Designing a Minibinder Against a Polyketide Cyclase/Dehydrase

The target is a protein of the polyketide cyclase/dehydrase family. Its site is a methionine-rich surface where loops and strands meet a helix, and the binder is a helical protein of 83 residues. All structures and outcomes here are computer predictions, and none is a measurement.

Target sequence: MALAKVSKEFPVAPDRVWTVLTDPHRFEQWLTVHTKWKELPPAQLSAGATMTEVLSIMGMANTITFTVVDYDAPNTTKFSGTGMAGAQISFTLTVTPQGDNNSLVTIDAEFISQMMVGAIGGAIERASTRELDASLTKLAGLLA

Starting binder sequence: SFEKNVQFNIKFLEEQAEEIKKKEEDGDDEDEVEKDKKSAKMFAEFIEDYFKDESKKVGGKKAEETIKEMEEAVSELKKKLFN

Co-folded model of the target and the binder:
Amino acid sequence: MALAKVSKEFPVAPDRVWTVLTDPHRFEQWLTVHTKWKELPPAQLSAGATMTEVLSIMGMANTITFTVVDYDAPNTTKFSGTGMAGAQISFTLTVTPQGDNNSLVTIDAEFISQMMVGAIGGAIERASTRELDASLTKLAGLLA
Amino acid sequence: SFEKNVQFNIKFLEEQAEEIKKKEEDGDDEDEVEKDKKSAKMFAEFIEDYFKDESKKVGGKKAEETIKEMEEAVSELKKKLFN
Repeated sequence: MALAKVSKEFPVAPDRVWTVLTDPHRFEQWLTVHTKWKELPPAQLSAGATMTEVLSIMGMANTITFTVVDYDAPNTTKFSGTGMAGAQISFTLTVTPQGDNNSLVTIDAEFISQMMVGAIGGAIERASTRELDASLTKLAGLLA
Repeated sequence: SFEKNVQFNIKFLEEQAEEIKKKEEDGDDEDEVEKDKKSAKMFAEFIEDYFKDESKKVGGKKAEETIKEMEEAVSELKKKLFN
């Protein structure tokens, strides 16, 4: 198992952050692991909605059909799916208000696979954390 | 690029094999070290298969040379960890 959790404070109102963070058409502008959509999510996200995304992880293309397993606008949403070699992959996006014009954005990524234990799991954790940190930096630039 | 992605993973495999051997030399938990070795082998074989398939799509002498480097790296990881 590999777990990556990153957070960043944004000097941006929570509702505005939520709108950009959860807009699939914007992923290509900030989410560094995003390559493309094969099937765009519906305009209105809800639990049970599906979307098919190609992610680049360690230079390997992964086509994943995600299901929205939790959608609590404007606070949090979680997507889960199965990737290459049966790996279970989930992302949780959270916006926590830090006042009227400030927000804490948290991204939790979970990868469950027999290949991702011990030293390999730890290394994938570090690589994923680096990618998600870079993504949050790009998101900050987009919201500025 | 294909070549950059393969080279990144070759370096990743070399670093992981060295880290696991250091744990073994330092006398770390034998069960944990053995799990690390099996995980590294599974991952190495998985990425070898992935990039072999990608090299067929890319084609050409450069892709063939690059995948030979990956195969050698996987072989060396197996030798280092399983002897």

On the target, the site comprises the stretch from Met58 to Ala61, the pair Met84 and Ala85, and a loop from Gln114 to Gly118 that enters a helix at Ala119. The binder's first helix lies along target Met58, Gly59, Ile120 and Ala123, while its second runs from the Gln114 loop toward Met60 and Met84. Each trial mutates the best binder so far, the incumbent, and is compared with it.

Trial 1 is D36E/F46Y/Y50L, and predicted affinity is sharply down. In the incumbent, Asp36 hydrogen-bonds to the backbone of target Ala119, Phe46 rests against target Met84, Ala85 and Met115, and Tyr50 bonds to the backbone of target Ala61. The variant has no reliable placement, so the loss cannot be traced to one mutation.

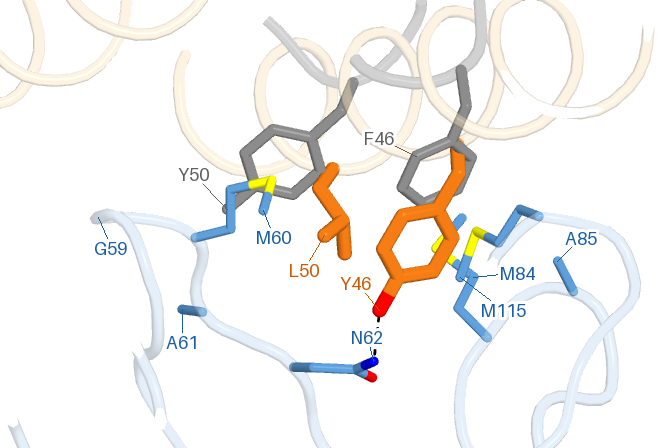
F46Y and Y50L near target Met60, Ala61, Met84 and Met115, with old side chains gray, new ones orange and target residues blue. In every panel, a dashed line is a polar contact in that particular model; the text follows the consensus of the predictions, so the two can differ.

In trial 2, the D36E/F46Y change decreases the binder's predicted affinity. Glu36 touches target Gly118 but lacks the bond to Ala119, and Tyr46 exchanges target Ala85 for Met60. Either could be responsible. The loss is milder than in trial 1, which suggests that Y50L added to the damage there.

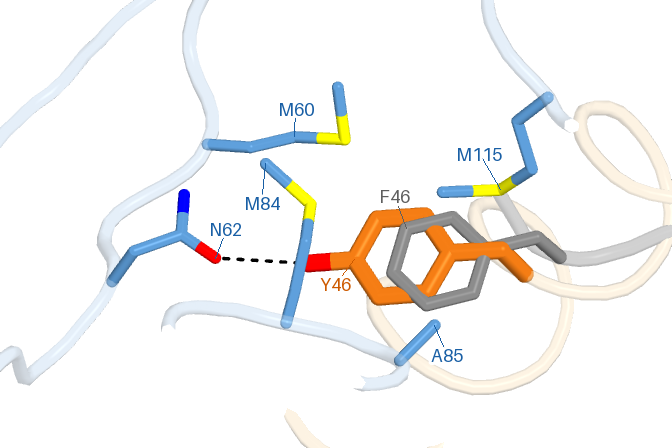
F46Y beside target Met60, Met84, Ala85 and Met115.

With A40K/F46Q in trial 3, the modelled hold on the target loosens greatly, and the binder's position becomes uncertain. Lysine puts a long, charged chain where Ala40 met target Ile120, and glutamine replaces a ring among methionines with a polar amide. Both plausibly suit these oily surfaces poorly.

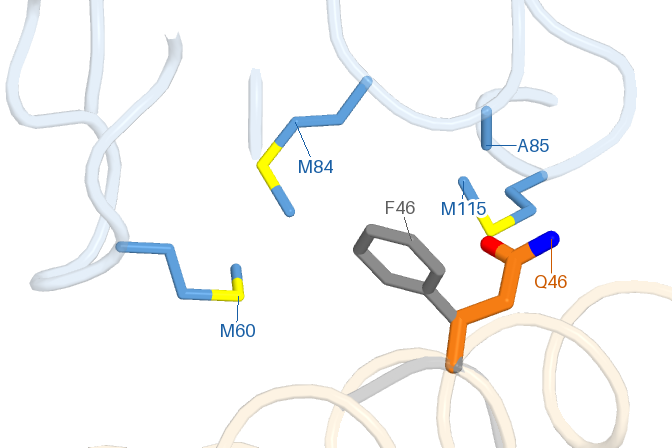
F46Q overlaid on the incumbent's pose, near target Met60, Met84 and Met115.

Trial 4 is Y50F, and predicted affinity is down. Phenylalanine is tyrosine without the hydroxyl. It still meets target Met60, but loses the hydrogen bond to the Ala61 backbone and the contact with Met84. The hydroxyl probably both supplies a bond and positions the ring.

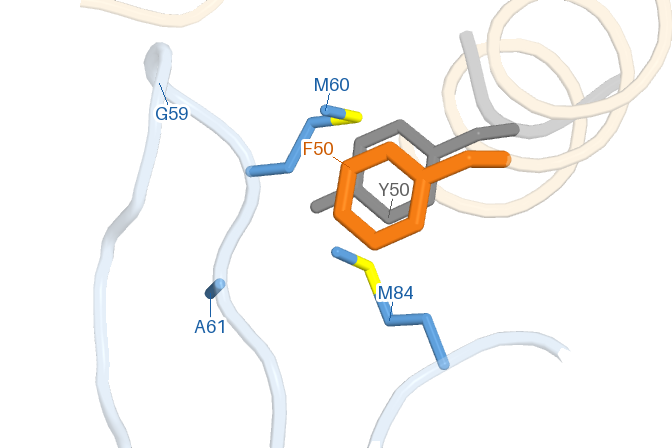
Y50F beside target Met60, Ala61 and Met84.

In trial 5, the N9H/F43H/I47M change greatly decreases predicted affinity, leaving no dependable model of the complex. Asn9 had bonded to the backbone of target Met58, Phe43 had lain against target Met58 and Ile120, and Ile47 against target Met60. A polar histidine at the hydrophobic position 43 is a reasonable suspect, though untested alone.

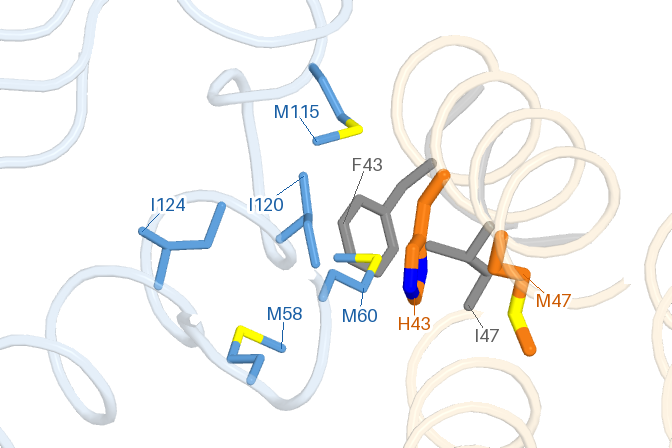
F43H and I47M near target Met58, Met60, Met115 and Ile120.

With E32K/F46Y in trial 6, the modelled hold loosens. Binder position 32 stays clear of the target with either charge. Tyr46 keeps the partners of Phe46, and binder Phe43 even gains target Met60 and Met115, so the contacts do not explain the decline.

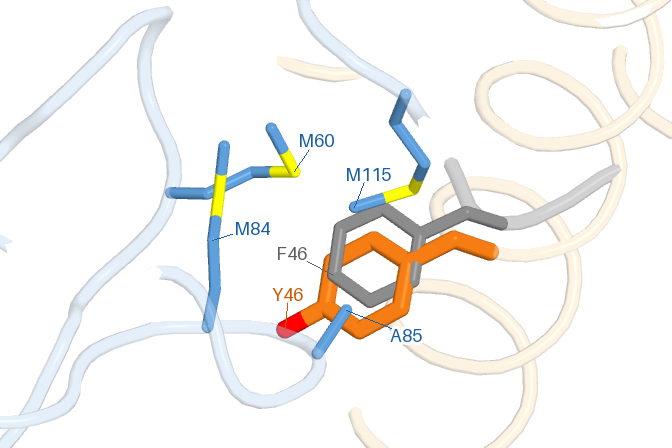
F46Y among target Met60, Met84, Ala85 and Met115.

Trial 7 is Q16E/D36E, and predicted affinity is far down, with no trustworthy placement of the binder. Gln16, in the first helix, had leaned on target Ile120. Glutamate has much the same shape but carries a charge, which may be costly to bury against a hydrocarbon side chain.

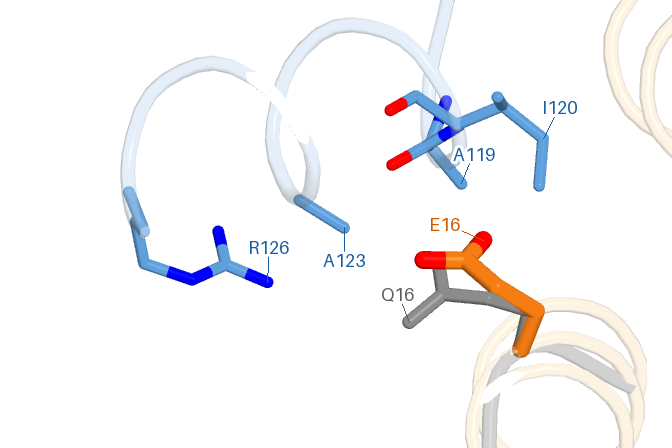
Q16E overlaid on the incumbent's pose, near target Ala119, Ile120, Ala123 and Arg126.

In trial 8, the Q16A/D36E change increases predicted affinity, and this variant becomes the incumbent. Ala16 only grazes target Ala119 and Ile120, while Glu36 keeps the bond to Ala119 and reaches Val117. Binder Glu19 now meets target Ala119, and binder Ser39 adds a bond to the backbone of target Met116, although Phe43 leaves target Met58. Only position 16 differs from trial 7, so alanine is clearly preferred to glutamate there, perhaps because a small, neutral residue lets the helices approach. The contribution of Glu36 remains unknown.

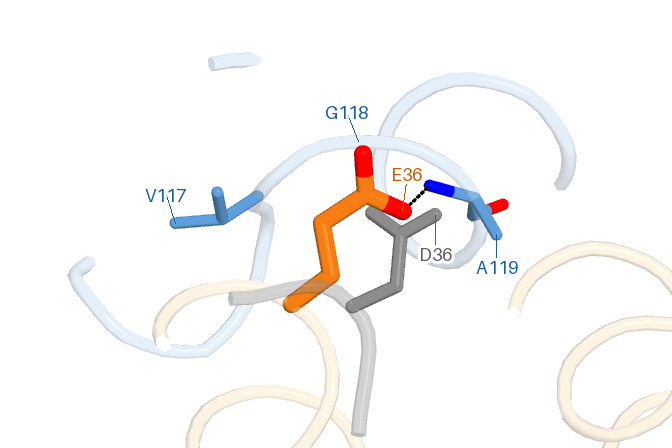
D36E beside target Val117, Gly118 and Ala119.

With F12Y/A40L in trial 9, the modelled hold loosens greatly, and no convincing binding mode emerges. Tyrosine adds a hydroxyl to a ring that lay among target Met58, Ile120 and Ala123 in the starting design. Leucine adds bulk where Ala40 met target Ile120. Either may crowd the target's helix.

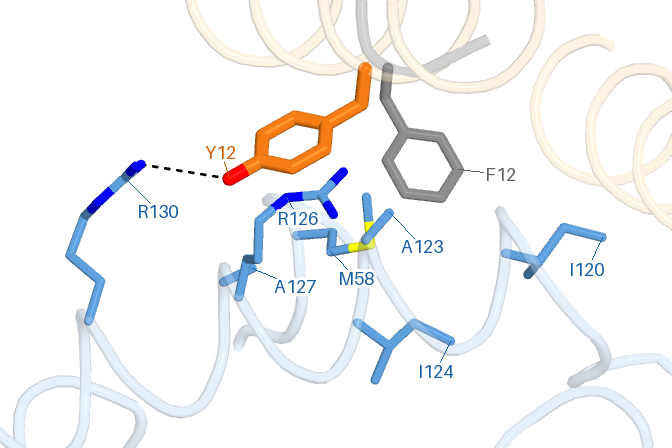
F12Y near target Met58, Ile120, Ala123 and Ala127.

Trial 10 is N9Y/S39L, and predicted affinity is sharply down, with the binder's placement unresolved. Both mutations replace compact polar residues that bond to the target's backbone, Asn9 at Met58 and Ser39 at Met115, Met116 and Val117. Leucine's side chain cannot form such bonds, and tyrosine is probably too long to stand in for asparagine.

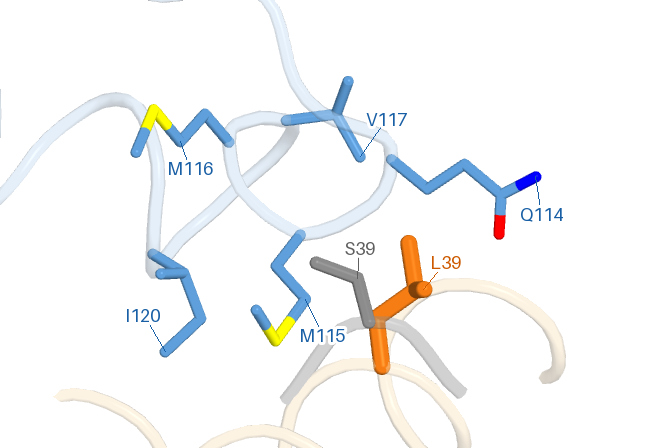
S39L beside target Gln114, Met115, Met116 and Val117.

In trial 11, the D49N change leaves predicted affinity about the same. Neither residue at this position in the second helix makes lasting contact with the target, which probably explains why the charge matters little. The incumbent stays.

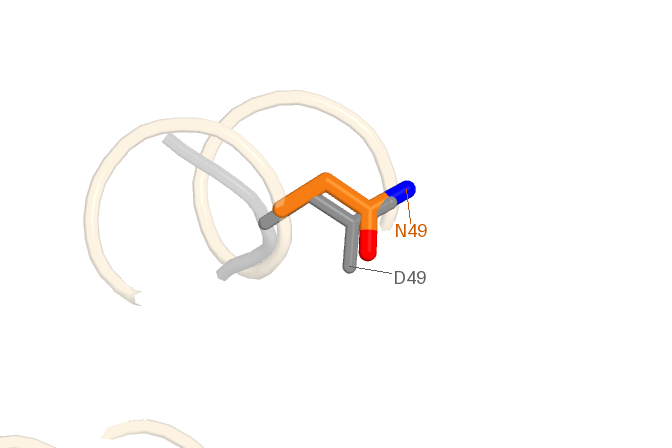
D49N, with no target residue close enough to be drawn.

With Y50L in trial 12, the modelled hold loosens greatly. Leucine still touches target Met60 and Met84 but offers no bond to Ala61. Elsewhere in the binder, Asn5 loses its bond to target Gly59, and Phe43 trades target Met115 for Met60. As with Y50F, hydrophobic contact alone seems unable to replace tyrosine.

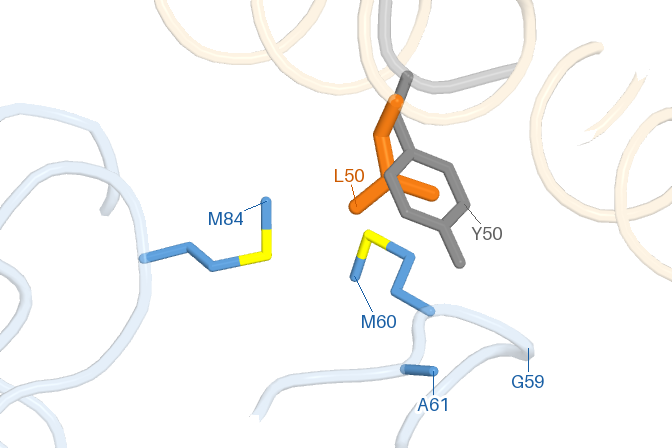
Y50L beside target Gly59, Met60, Ala61 and Met84.

Trial 13 is F46Y/I47A/E76D, and predicted affinity is up, making this the new incumbent. Tyr46 adds target Met60 to Met84, Ala85 and Met115, and the smaller Ala47 still touches Met60. Binder Phe43 gains target Met58 and Met60, and Ser39 gains a bond to the backbone of target Gln114. Position 76, in the third helix, is away from the interface. F46Y appeared earlier only in losing combinations, so trimming Ile47 may make room for the neighboring rings to settle, but no variant isolates that effect.

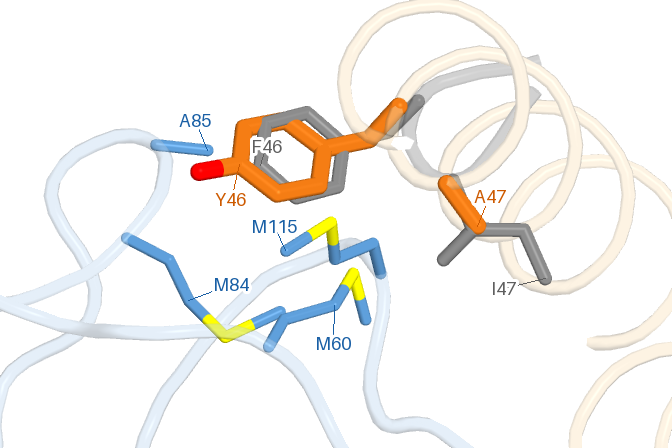
F46Y and I47A beside target Met60, Met84, Ala85 and Met115.

In trial 14, the A16K/Y50L change greatly decreases predicted affinity, and the binder adopts a different pose. Lys16 moves from the target's helix to Ala61 and Met84, while Leu50 abandons target Met60 and Ala61 for Ala119. The two positions have roughly swapped ends of the site. Y50L was already harmful alone, so the lysine's share is unclear.

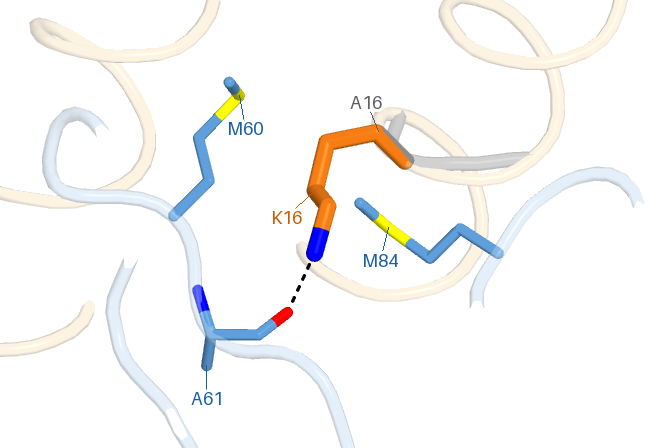
A16K with the two binders superimposed, near target Met60, Ala61 and Met84.

With N5Q/E36R/A40L in trial 15, the modelled hold loosens greatly. Gln5 touches target Gly59 without bonding to it, Arg36 merely brushes the target's loop and loses the Ala119 bond, and Leu40 still meets target Ile120. Binder Glu19 and Ile20 leave target Ala119, and Ser39 loses its bond to target Met116. The three larger side chains may together push the binder away.

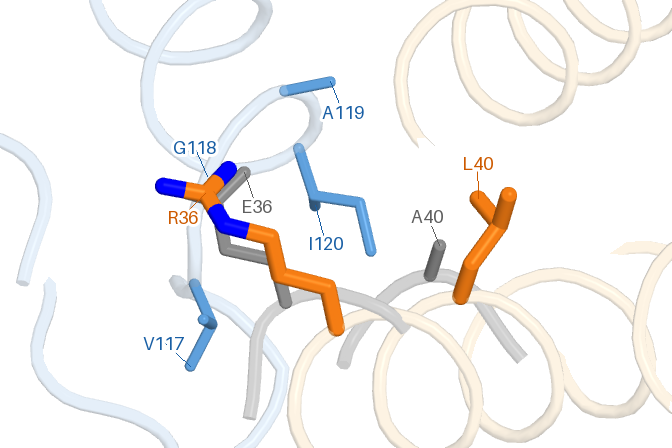
E36R and A40L near target Val117, Gly118, Ala119 and Ile120.

Trial 16 is F12M, and predicted affinity is far up, so the mutation joins the incumbent. Phe12 had been touching target Met58 and Ala123, and Met12 reaches Ile120 as well, while binder Ser39 gives up some contact with target Val117. A flexible, unbranched hydrophobic chain probably follows this surface better than a rigid ring does.

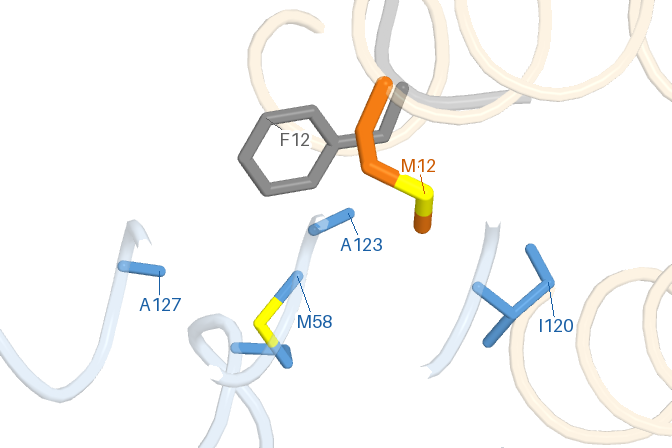
F12M among target Met58, Ile120, Ala123 and Ala127.

In trial 17, the F8Y/M12F change greatly decreases predicted affinity. Tyr8 lies against target Met58 as Phe8 did, and the restored Phe12 touches the same residues as Met12, including Ile120. The contacts alone therefore give no explanation, although the result agrees with trial 16 in suggesting that methionine fits more comfortably.

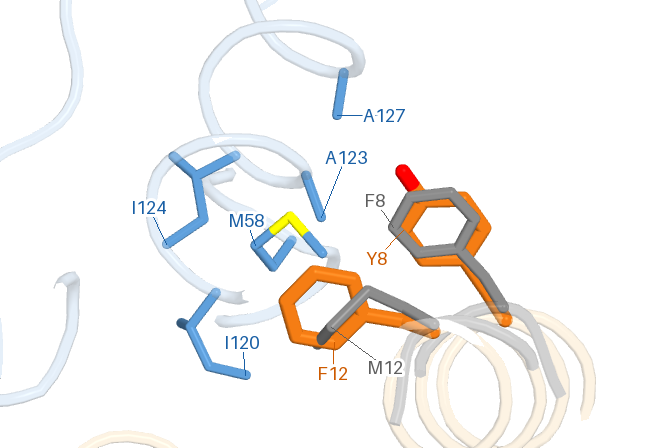
M12F and F8Y near target Met58, Ile120, Ala123 and Ala127.

With F8Y alone in trial 18, the modelled hold is essentially unchanged, and Phe8 is retained. Tyr8 keeps the contact with target Met58 and adds a hydrogen bond to target Arg130. Such a bond at the rim of a site competes with water and may yield little. This result points to M12F as the cause of the loss in trial 17.

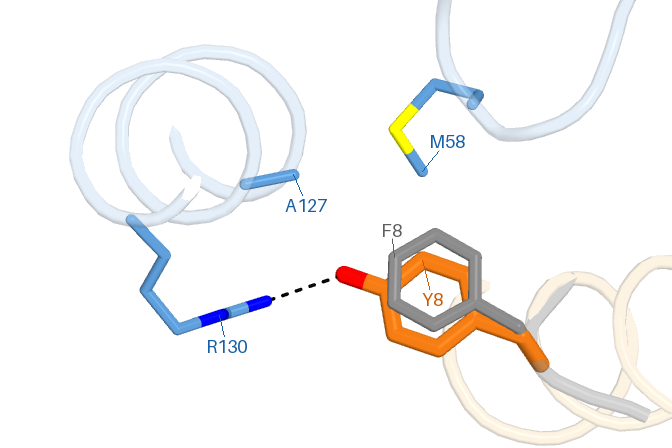
F8Y beside target Met58, Ala127 and Arg130.

Trial 19 is N5T, and predicted affinity is about level, so Asn5 stays. Threonine keeps the contact with target Gly59 but not the backbone hydrogen bond. That bond appears dispensable, and its loss is unlikely by itself to explain trials 12 and 15.

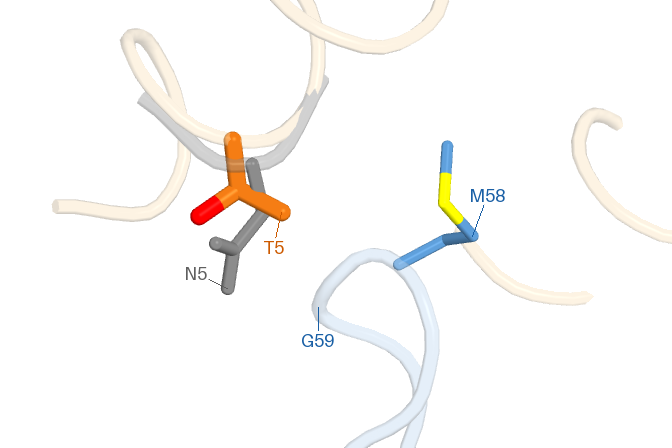
N5T beside target Met58 and Gly59.

The best design is the one from trial 16, which carries F12M/Q16A/D36E/F46Y/I47A/E76D. Its interface is modelled with confidence, and its predicted binding is far better than that of the starting design.

Final binder sequence: SFEKNVQFNIKMLEEAAEEIKKKEEDGDDEDEVEKEKKSAKMFAEYAEDYFKDESKKVGGKKAEETIKEMEEAVSDLKKKLFN

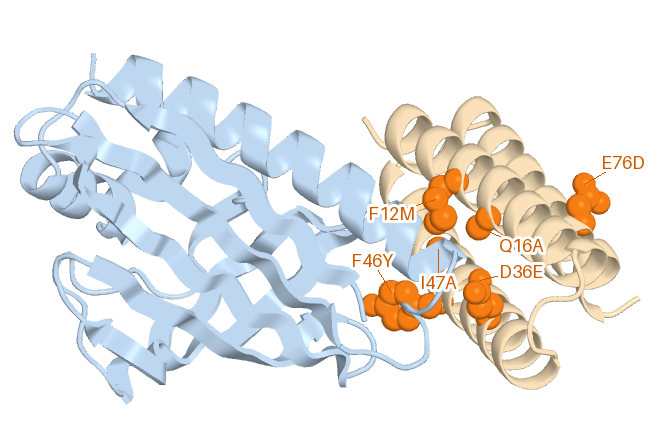
The whole final complex, with the target pale blue, the binder pale orange and side chains that differ from the start as orange spheres.

The predictions favor a binder that covers this target's methionines with well-fitted hydrophobic side chains and hydrogen-bonds to its exposed backbone. The clearest preferences are a flexible methionine at binder position 12, against target Met58, Ile120 and Ala123, and a tyrosine at position 50, against target Met60 and bonded to Ala61. Between them, binder Phe43 spans the hydrophobic center, and Tyr46, favored in the company of Ala47, covers target Met60, Met84, Ala85 and Met115.

On evidence from combined mutations, the predictions also favor alanine at binder positions 16 and 40, facing the target's helix. They favor keeping the backbone bonds of Asn9 to target Met58, Ser39 to the Gln114 loop, and an acidic residue at position 36 to target Ala119. Binder positions 5, 8 and 49 tolerate the conservative changes tried. The things to avoid are loss of the Tyr50 hydroxyl, a ring at position 12 and, less certainly, charge or bulk at 16 and 40, polar replacements for the rings at 43 and 46, and large residues in place of Asn9 or Ser39.